Student: The target is the acyl-CoA thioester hydrolase YbgC, from the PVC group.

Target sequence: MSETPLASCKTVIRVRYCETDAMSYLHHANFFNYFEIGRTELFRQQGGNYRTMEERGFFLVVVHIECDYKSPGRYDDELTLETRLARQTPAKLEHEYTVMRGETLIAKGKSTLACVDRTGQVQRLTDEILFGDRLSKSRV

Starting minibinder: GEGDIFLMSVIESGPYTDKNGKERYVRIETTYYLTKDGNIRPEQRVLKSNLTDEQIEKAKKAETLVDFMKIFQ

Predicted structure:
Amino acid sequence: MSETPLASCKTVIRVRYCETDAMSYLHHANFFNYFEIGRTELFRQQGGNYRTMEERGFFLVVVHIECDYKSPGRYDDELTLETRLARQTPAKLEHEYTVMRGETLIAKGKSTLACVDRTGQVQRLTDEILFGDRLSKSRV
Amino acid sequence: GEGDIFLMSVIESGPYTDKNGKERYVRIETTYYLTKDGNIRPEQRVLKSNLTDEQIEKAKKAETLVDFMKIFQ
Repeated sequence: MSETPLASCKTVIRVRYCETDAMSYLHHANFFNYFEIGRTELFRQQGGNYRTMEERGFFLVVVHIECDYKSPGRYDDELTLETRLARQTPAKLEHEYTVMRGETLIAKGKSTLACVDRTGQVQRLTDEILFGDRLSKSRV
Repeated sequence: GEGDIFLMSVIESGPYTDKNGKERYVRIETTYYLTKDGNIRPEQRVLKSNLTDEQIEKAKKAETLVDFMKIFQ
């Protein structure tokens, strides 16, 4: 359990009718979509942008994702998703996710992303690949 | 199979307390491969469980936690 993530953010998600079954229970697969929303927003808050990164020829791909389902979600629930960047290595980004409804734990998850180029070749994760040249003009 | 390329893995877990108060648990890994023919082939493995084989097969098909709980009706 990481007490101090490299970065984190919180996202509020309202469960929509289309995300639920006929009995109004949230389909499990939607948690992975929520995790994507969370890590995309976290990357943006860090100064990144997936579309810009992809225009430079670099793509973050999911190589592992998991979810522990704790309590059911339902249509119209207000969920708080916490997304934490738990670890970054030259090979991978590792995120952790916690989904709460108030004080009730709904789900927990993890994901591992790797970086590839347009040919599918694995790339090292560097600040330049992730963020580009953020400060080059202002340096001496 | 031979020459298949790993694409990704997905793990799903569902703890649950049944009507008798007993904790039930399953952790299933699905690994996806790209075959030489260009198809995606899933392969499932039970990582941890206290369920019977029949209950595990039903758990693999559950789309909500409530569907999972119905296995124990």

Tutor: Every structure and binding effect discussed here is predicted by computation, not measured.

Student: The first trial is G14F+P42K+E63R. The binder's Gly14 grazes target Tyr69, Pro42 has no lasting contact, and Glu63 bonds backbone to backbone with target His28. What happens?

Tutor: The calculation strongly favors it, making it the working design. Phe14 rests against target His28 and Tyr69, plausibly filling space that glycine leaves empty. Arg63 meets target His27, and the backbone at binder positions 62 and 63 gains hydrogen bonds to target His28. Lys42 stays clear. No single swap can claim the credit.

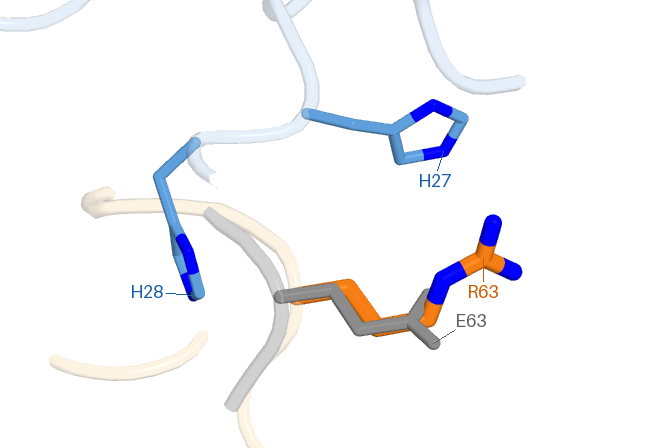
E63R beside target His27 and His28, with the old side chain gray, the new one orange and target residues blue. Dashes in these pictures mark polar contacts in a single prediction; some don't hold up in repeat predictions, and the text doesn't count them.

Student: And L7E+P15I+R27H? Leu7 brushes target Val62 and Val63, Pro15 lies against target Tyr69 and Lys70, and Arg27 forms salt bridges with target Glu66 and Asp68.

Tutor: Predicted binding is about unchanged, so the working design stays. Glu7 and Ile15 only skim the target, and His27 loses the bridges. New contacts from the binder's Phe6 and Glu12 may compensate.

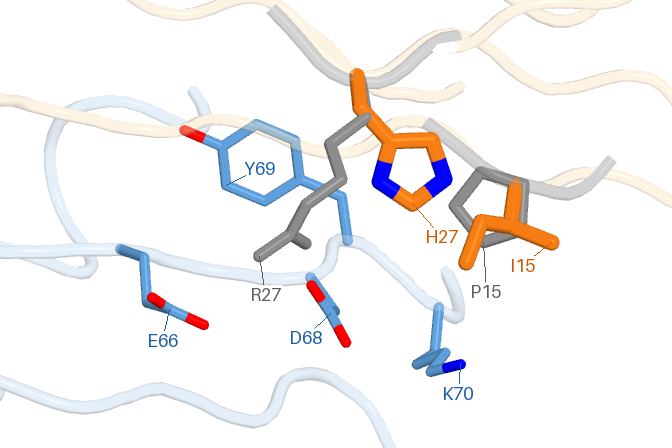
P15I and R27H with target Glu66, Asp68, Tyr69 and Lys70.

Student: What about E12K? Glu12, on the binder's first strand, hydrogen-bonds to target His28 and Tyr69.

Tutor: It is predicted to destabilize the complex severely. Lys12 touches both rings but bonds to neither, and neighboring binder contacts with His28 fall away. This spot probably suits a hydrogen-bond acceptor, which lysine's side chain is not.

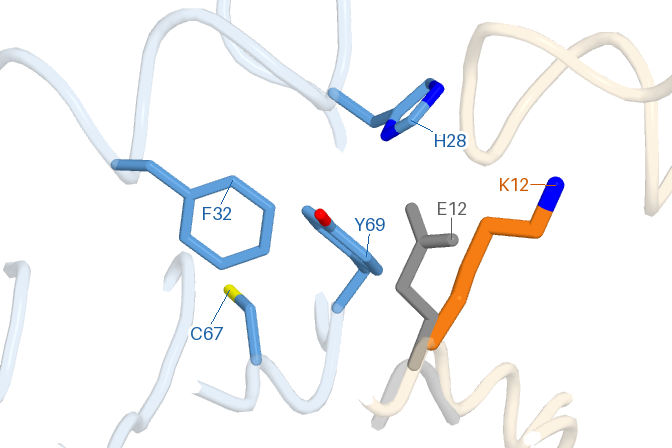
E12K among target His28, Phe32, Cys67 and Tyr69.

Student: Next is F14Q+R27H+L65E. Phe14 meets target His28 and Tyr69, Arg27 has its bridges, and Leu65, in the second helix, nestles against target Tyr69 through Pro72.

Tutor: The calculation heavily disfavors it and cannot place the binder reliably, so the new contacts are unknown. Making two hydrophobic contact residues polar is a plausible cause, but the swaps cannot be separated.

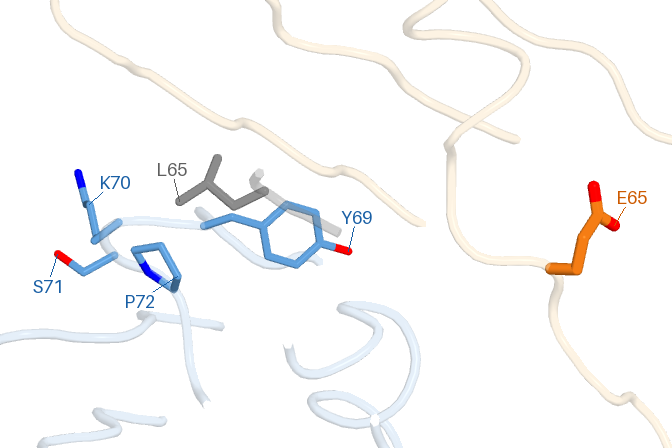
L65E, laid onto the earlier design's pose, near target Tyr69, Lys70, Ser71 and Pro72.

Student: What if L65I alone replaces that leucine against target Tyr69 through Pro72?

Tutor: It is expected neither to help nor to hurt, and Leu65 stays. Isoleucine covers the same residues, though the binder's Met69 loses target Pro72. Similar nonpolar bulk seems sufficient.

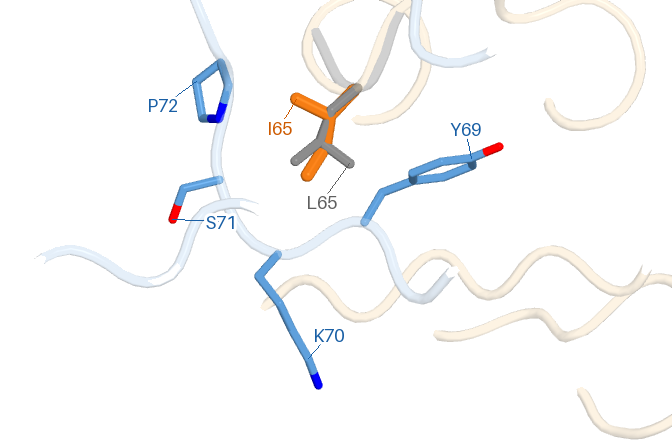
L65I against target Tyr69, Lys70, Ser71 and Pro72.

Student: And R27Y, where the second strand's arginine pairs with target Glu66 and Asp68?

Tutor: That is predicted to diminish binding. Tyr27 finds no stable partner, and binder Met69 again leaves target Pro72. Two acids likely prefer a positive neighbor, although the earlier combination with His27 suggests the loss can be offset.

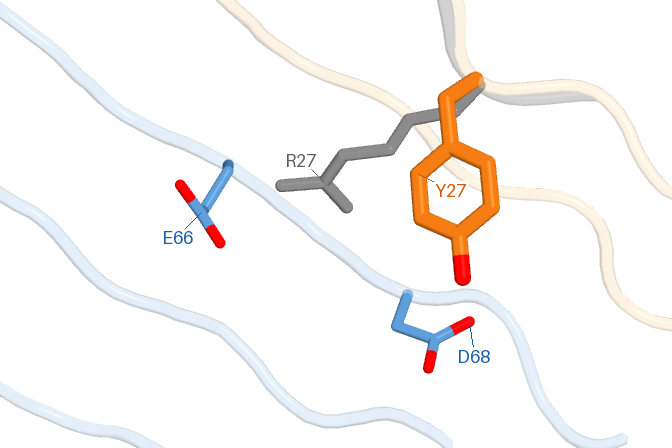
R27Y opposite target Glu66 and Asp68.

Student: How does P15S fare? Pro15 sits against target Tyr69 and Lys70.

Tutor: It is predicted to stabilize the complex and joins the working design. Ser15 only grazes target Tyr69, so contacts don't explain the gain. Perhaps the strand relaxes without proline, though Ile15 brought no net gain in its combination.

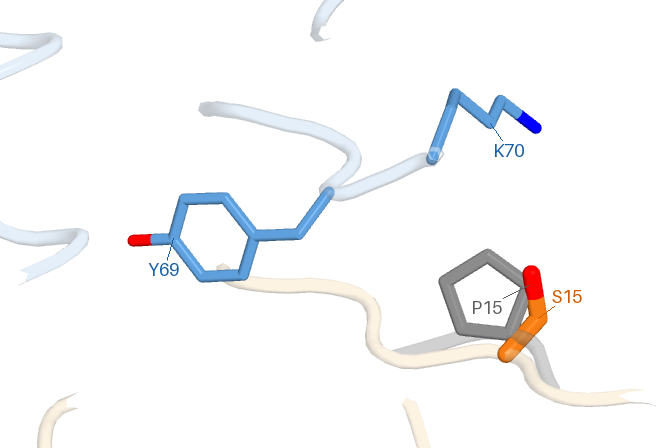
P15S near target Tyr69 and Lys70.

Student: Now M8E+V10E+L65M. Met8 leans on target Val62 and Val63, Val10 on target Phe32 and Ile65, and Leu65 on target Tyr69 through Pro72.

Tutor: This is expected to hurt. Glu8 loses target Val63 and Glu10 loses target Phe32, while Met65 keeps leucine's partners. Charges facing a greasy surface are the likely cost.

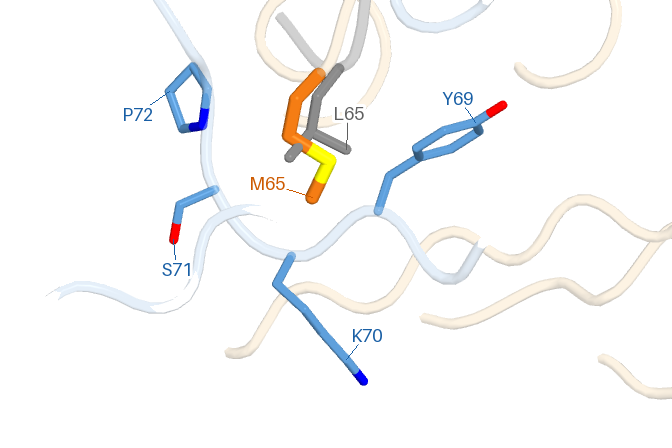
L65M beside target Tyr69, Lys70, Ser71 and Pro72.

Student: R63E restores the original loop residue. Arg63 touches target His27 and bonds through its backbone to target His28. Does it matter?

Tutor: The calculation is essentially indifferent, and Arg63 stays. Glutamate keeps all those contacts, so backbone seems to matter more than charge here. That points toward Phe14 for the first trial's gain, without isolating it from Lys42.

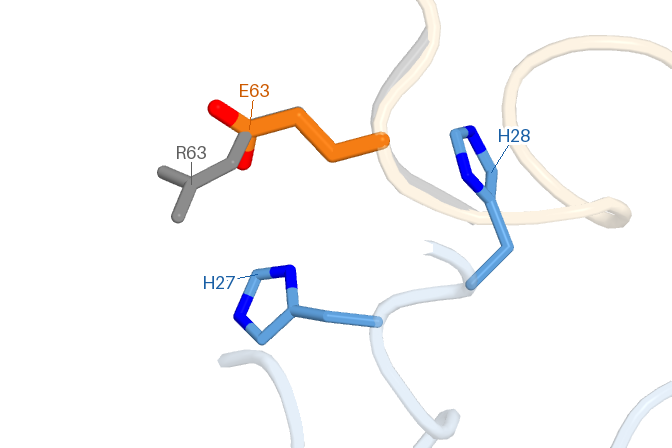
R63E next to target His27 and His28.

Student: What of M8A+S9Q+R27M? Met8 covers target Val62 and Val63, Ser9 hydrogen-bonds to target His64 and the backbone of Val63 and Ile65, and Arg27 bridges the two acids.

Tutor: The calculation disfavors it. Gln9 retains serine's bonds, but Ala8 loses target Val62 and Met27 makes no lasting contact. Either loss could be responsible.

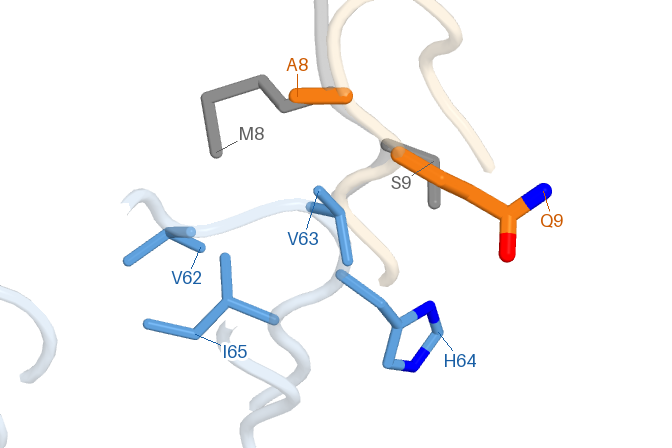
S9Q and M8A along target Val62, Val63, His64 and Ile65.

Student: And V66D? The binder's Val66 rests on target Tyr25 and Pro72.

Tutor: It is predicted to destabilize the complex. Asp66 keeps Tyr25 but loses Pro72. A carboxylate probably sits poorly against these rings, especially with binder Asp67 and target Asp21 nearby.

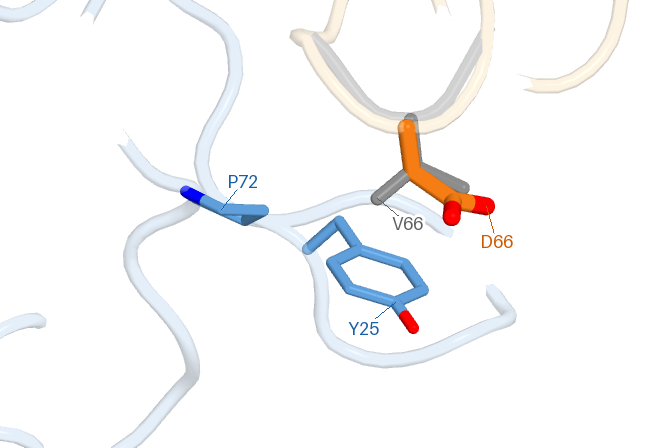
V66D by target Tyr25 and Pro72.

Student: What about S9K, at the serine bonded to target His64 and the adjoining backbone?

Tutor: Predicted binding hardly moves, so Ser9 remains. Lys9 drops the His64 bond but keeps the backbone bonds to target Val63 and Ile65. Strand pairing appears to be this position's main job.

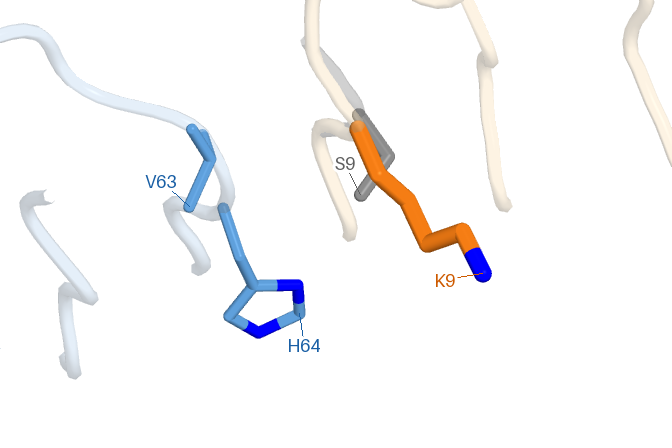
S9K near target Val63 and His64.

Student: Then M8V+S9T+L65M? Met8 touches the target's two valines, Ser9 bonds to its His64, and Leu65 meets its Tyr69 through Pro72.

Tutor: The calculation finds little difference, and nothing is adopted. Val8 and Met65 preserve their predecessors' contacts, Thr9 loses the His64 bond, and Ser15 gains a backbone bond to target Tyr69. Hydrophobic replacements seem tolerable at positions 8 and 65.

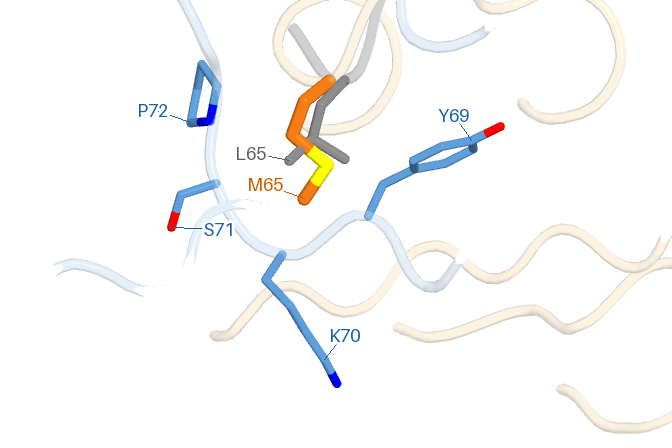
L65M with target Tyr69, Lys70, Ser71 and Pro72.

Student: How about E12T, replacing the glutamate bonded to target His28 and Tyr69?

Tutor: It is predicted to diminish binding. Thr12 still touches Tyr69 but makes neither bond, and binder Arg63 loses one to His28. Threonine can accept hydrogen bonds but is probably too short.

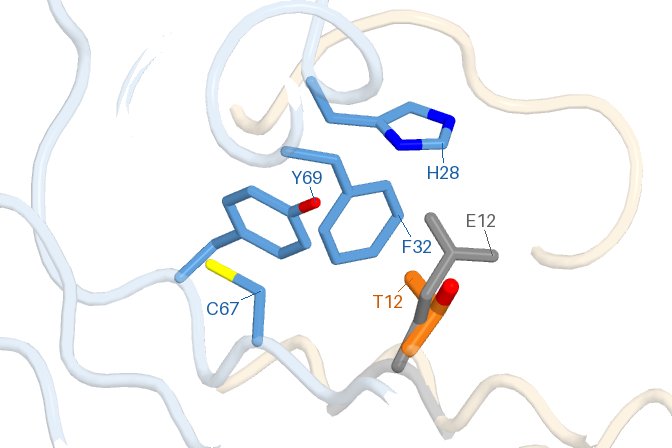
E12T amid target His28, Phe32, Cys67 and Tyr69.

Student: Consider E12I+R63L+V66D. Glu12 bonds to target His28 and Tyr69, Arg63 meets target His27 and His28, and Val66 touches target Tyr25 and Pro72.

Tutor: That is expected to hurt badly. Ile12 contacts target Phe32 and Tyr69 without hydrogen bonds, Leu63 loses one bond to target His28, and Asp66 bonds to target Tyr25 but leaves Pro72. The losses at positions 12 and 66 probably add up.

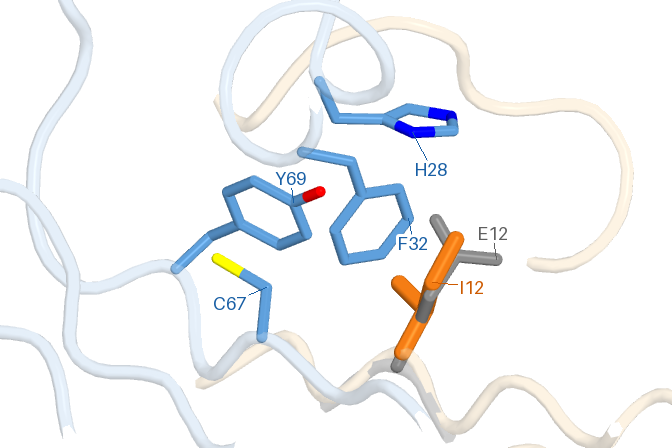
E12I facing target His28, Phe32, Cys67 and Tyr69.

Student: And F14M, where the ring lies against target His28 and Tyr69?

Tutor: Predicted stability is much the same, and Phe14 stays. Met14 reaches both residues, suggesting that nonpolar bulk suffices. Bonds to His28 shift and Glu12 loses its own, so Glu12's bond to Tyr69 may be the more important one.

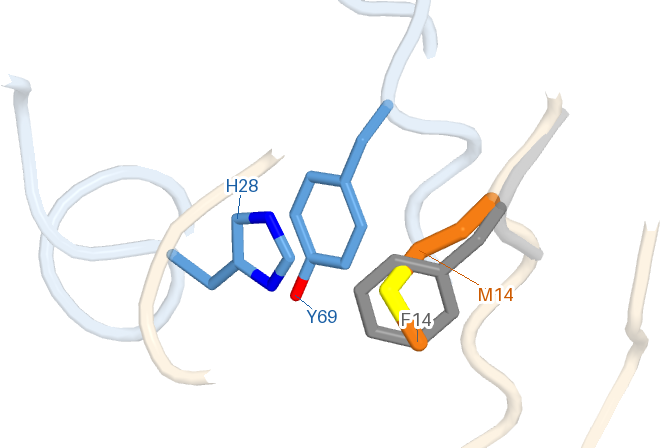
F14M beside target His28 and Tyr69.

Student: What about I11L+E12I+A62S? Ile11 pairs with the target strand and touches its His64 and Glu66, Glu12 has its two bonds, and Ala62's backbone bonds to target His28.

Tutor: The calculation disfavors it. Ser62 keeps its bond, but Leu11 loses target His64, Ile12 trades hydrogen bonds for contact with target Phe32, and Arg27's bridges vanish. Losing Glu12 is a likely contributor.

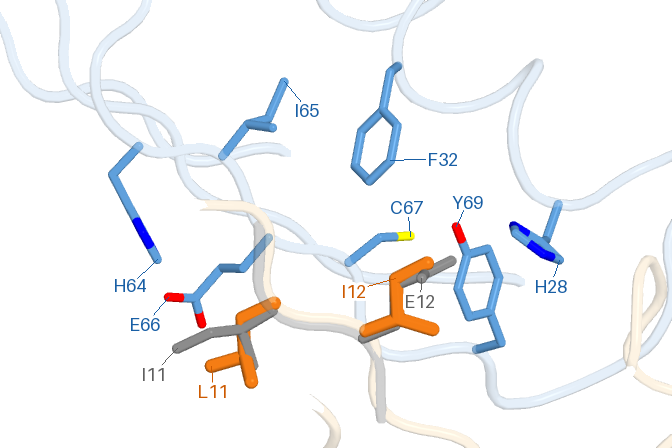
I11L and E12I with target His28, Phe32, His64, Ile65, Glu66, Cys67 and Tyr69.

Student: And I11N+S13N+A62Q? Ile11 and Ala62 are as before, while Ser13 pairs with the target strand and hydrogen-bonds to its Asp68.

Tutor: It is predicted to diminish binding. Asn11 and Gln62 keep the old contacts, while Asn13 loses the Asp68 bond. Asparagine also tends to suit strands poorly, which may contribute.

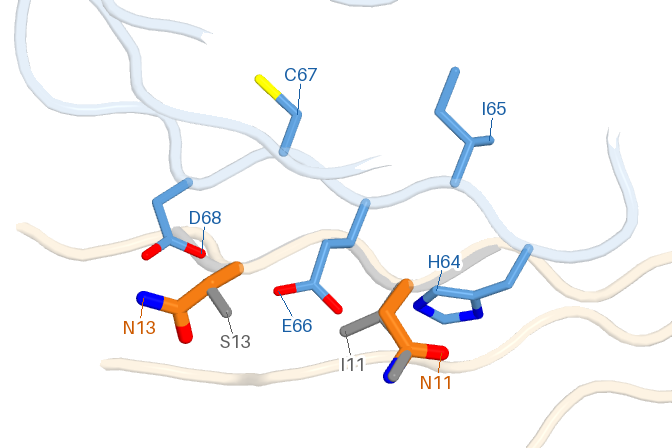
I11N and S13N along target His64, Ile65, Glu66, Cys67 and Asp68.

Student: Which design is best overall?

Tutor: The one carrying G14F+P42K+E63R+P15S. It has a confidently modelled interface and is strongly favored over the start by the calculation.

Final sequence: GEGDIFLMSVIESFSYTDKNGKERYVRIETTYYLTKDGNIRKEQRVLKSNLTDEQIEKAKKARTLVDFMKIFQ

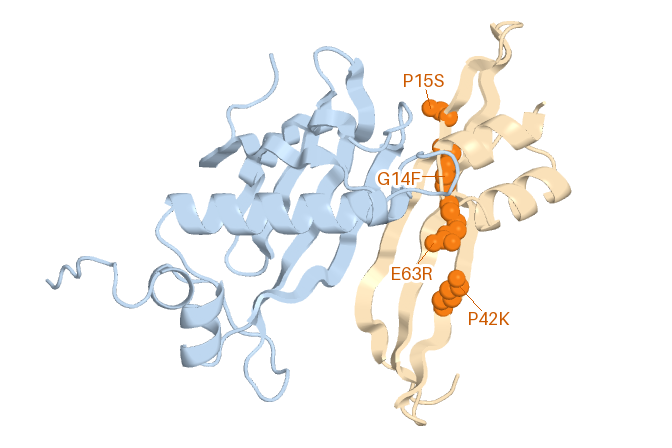
The final complex, with the target pale blue, the binder pale orange and the changed side chains as orange spheres.

Student: So what does this target want from a binder?

Tutor: The predictions favor a strand whose residues 9, 11 and 13 pair with the target's backbone from Val63 to Tyr69. Along it, they favor glutamate at 12 for target Tyr69 and His28, phenylalanine or methionine at 14, and serine over proline at 15. Combined swaps also suggest keeping hydrophobic residues at 8, 10 and 11, and serine at 13.

Beyond that strand, they favor arginine at 27 opposite target Glu66 and Asp68, a loop backbone bonded to target His28, and nonpolar residues at 65 and 66 around target Pro72. Positions 9 and 63 tolerate varied side chains. The calculations argue against acids on the hydrophobic patches and against replacing Glu12, particularly with lysine.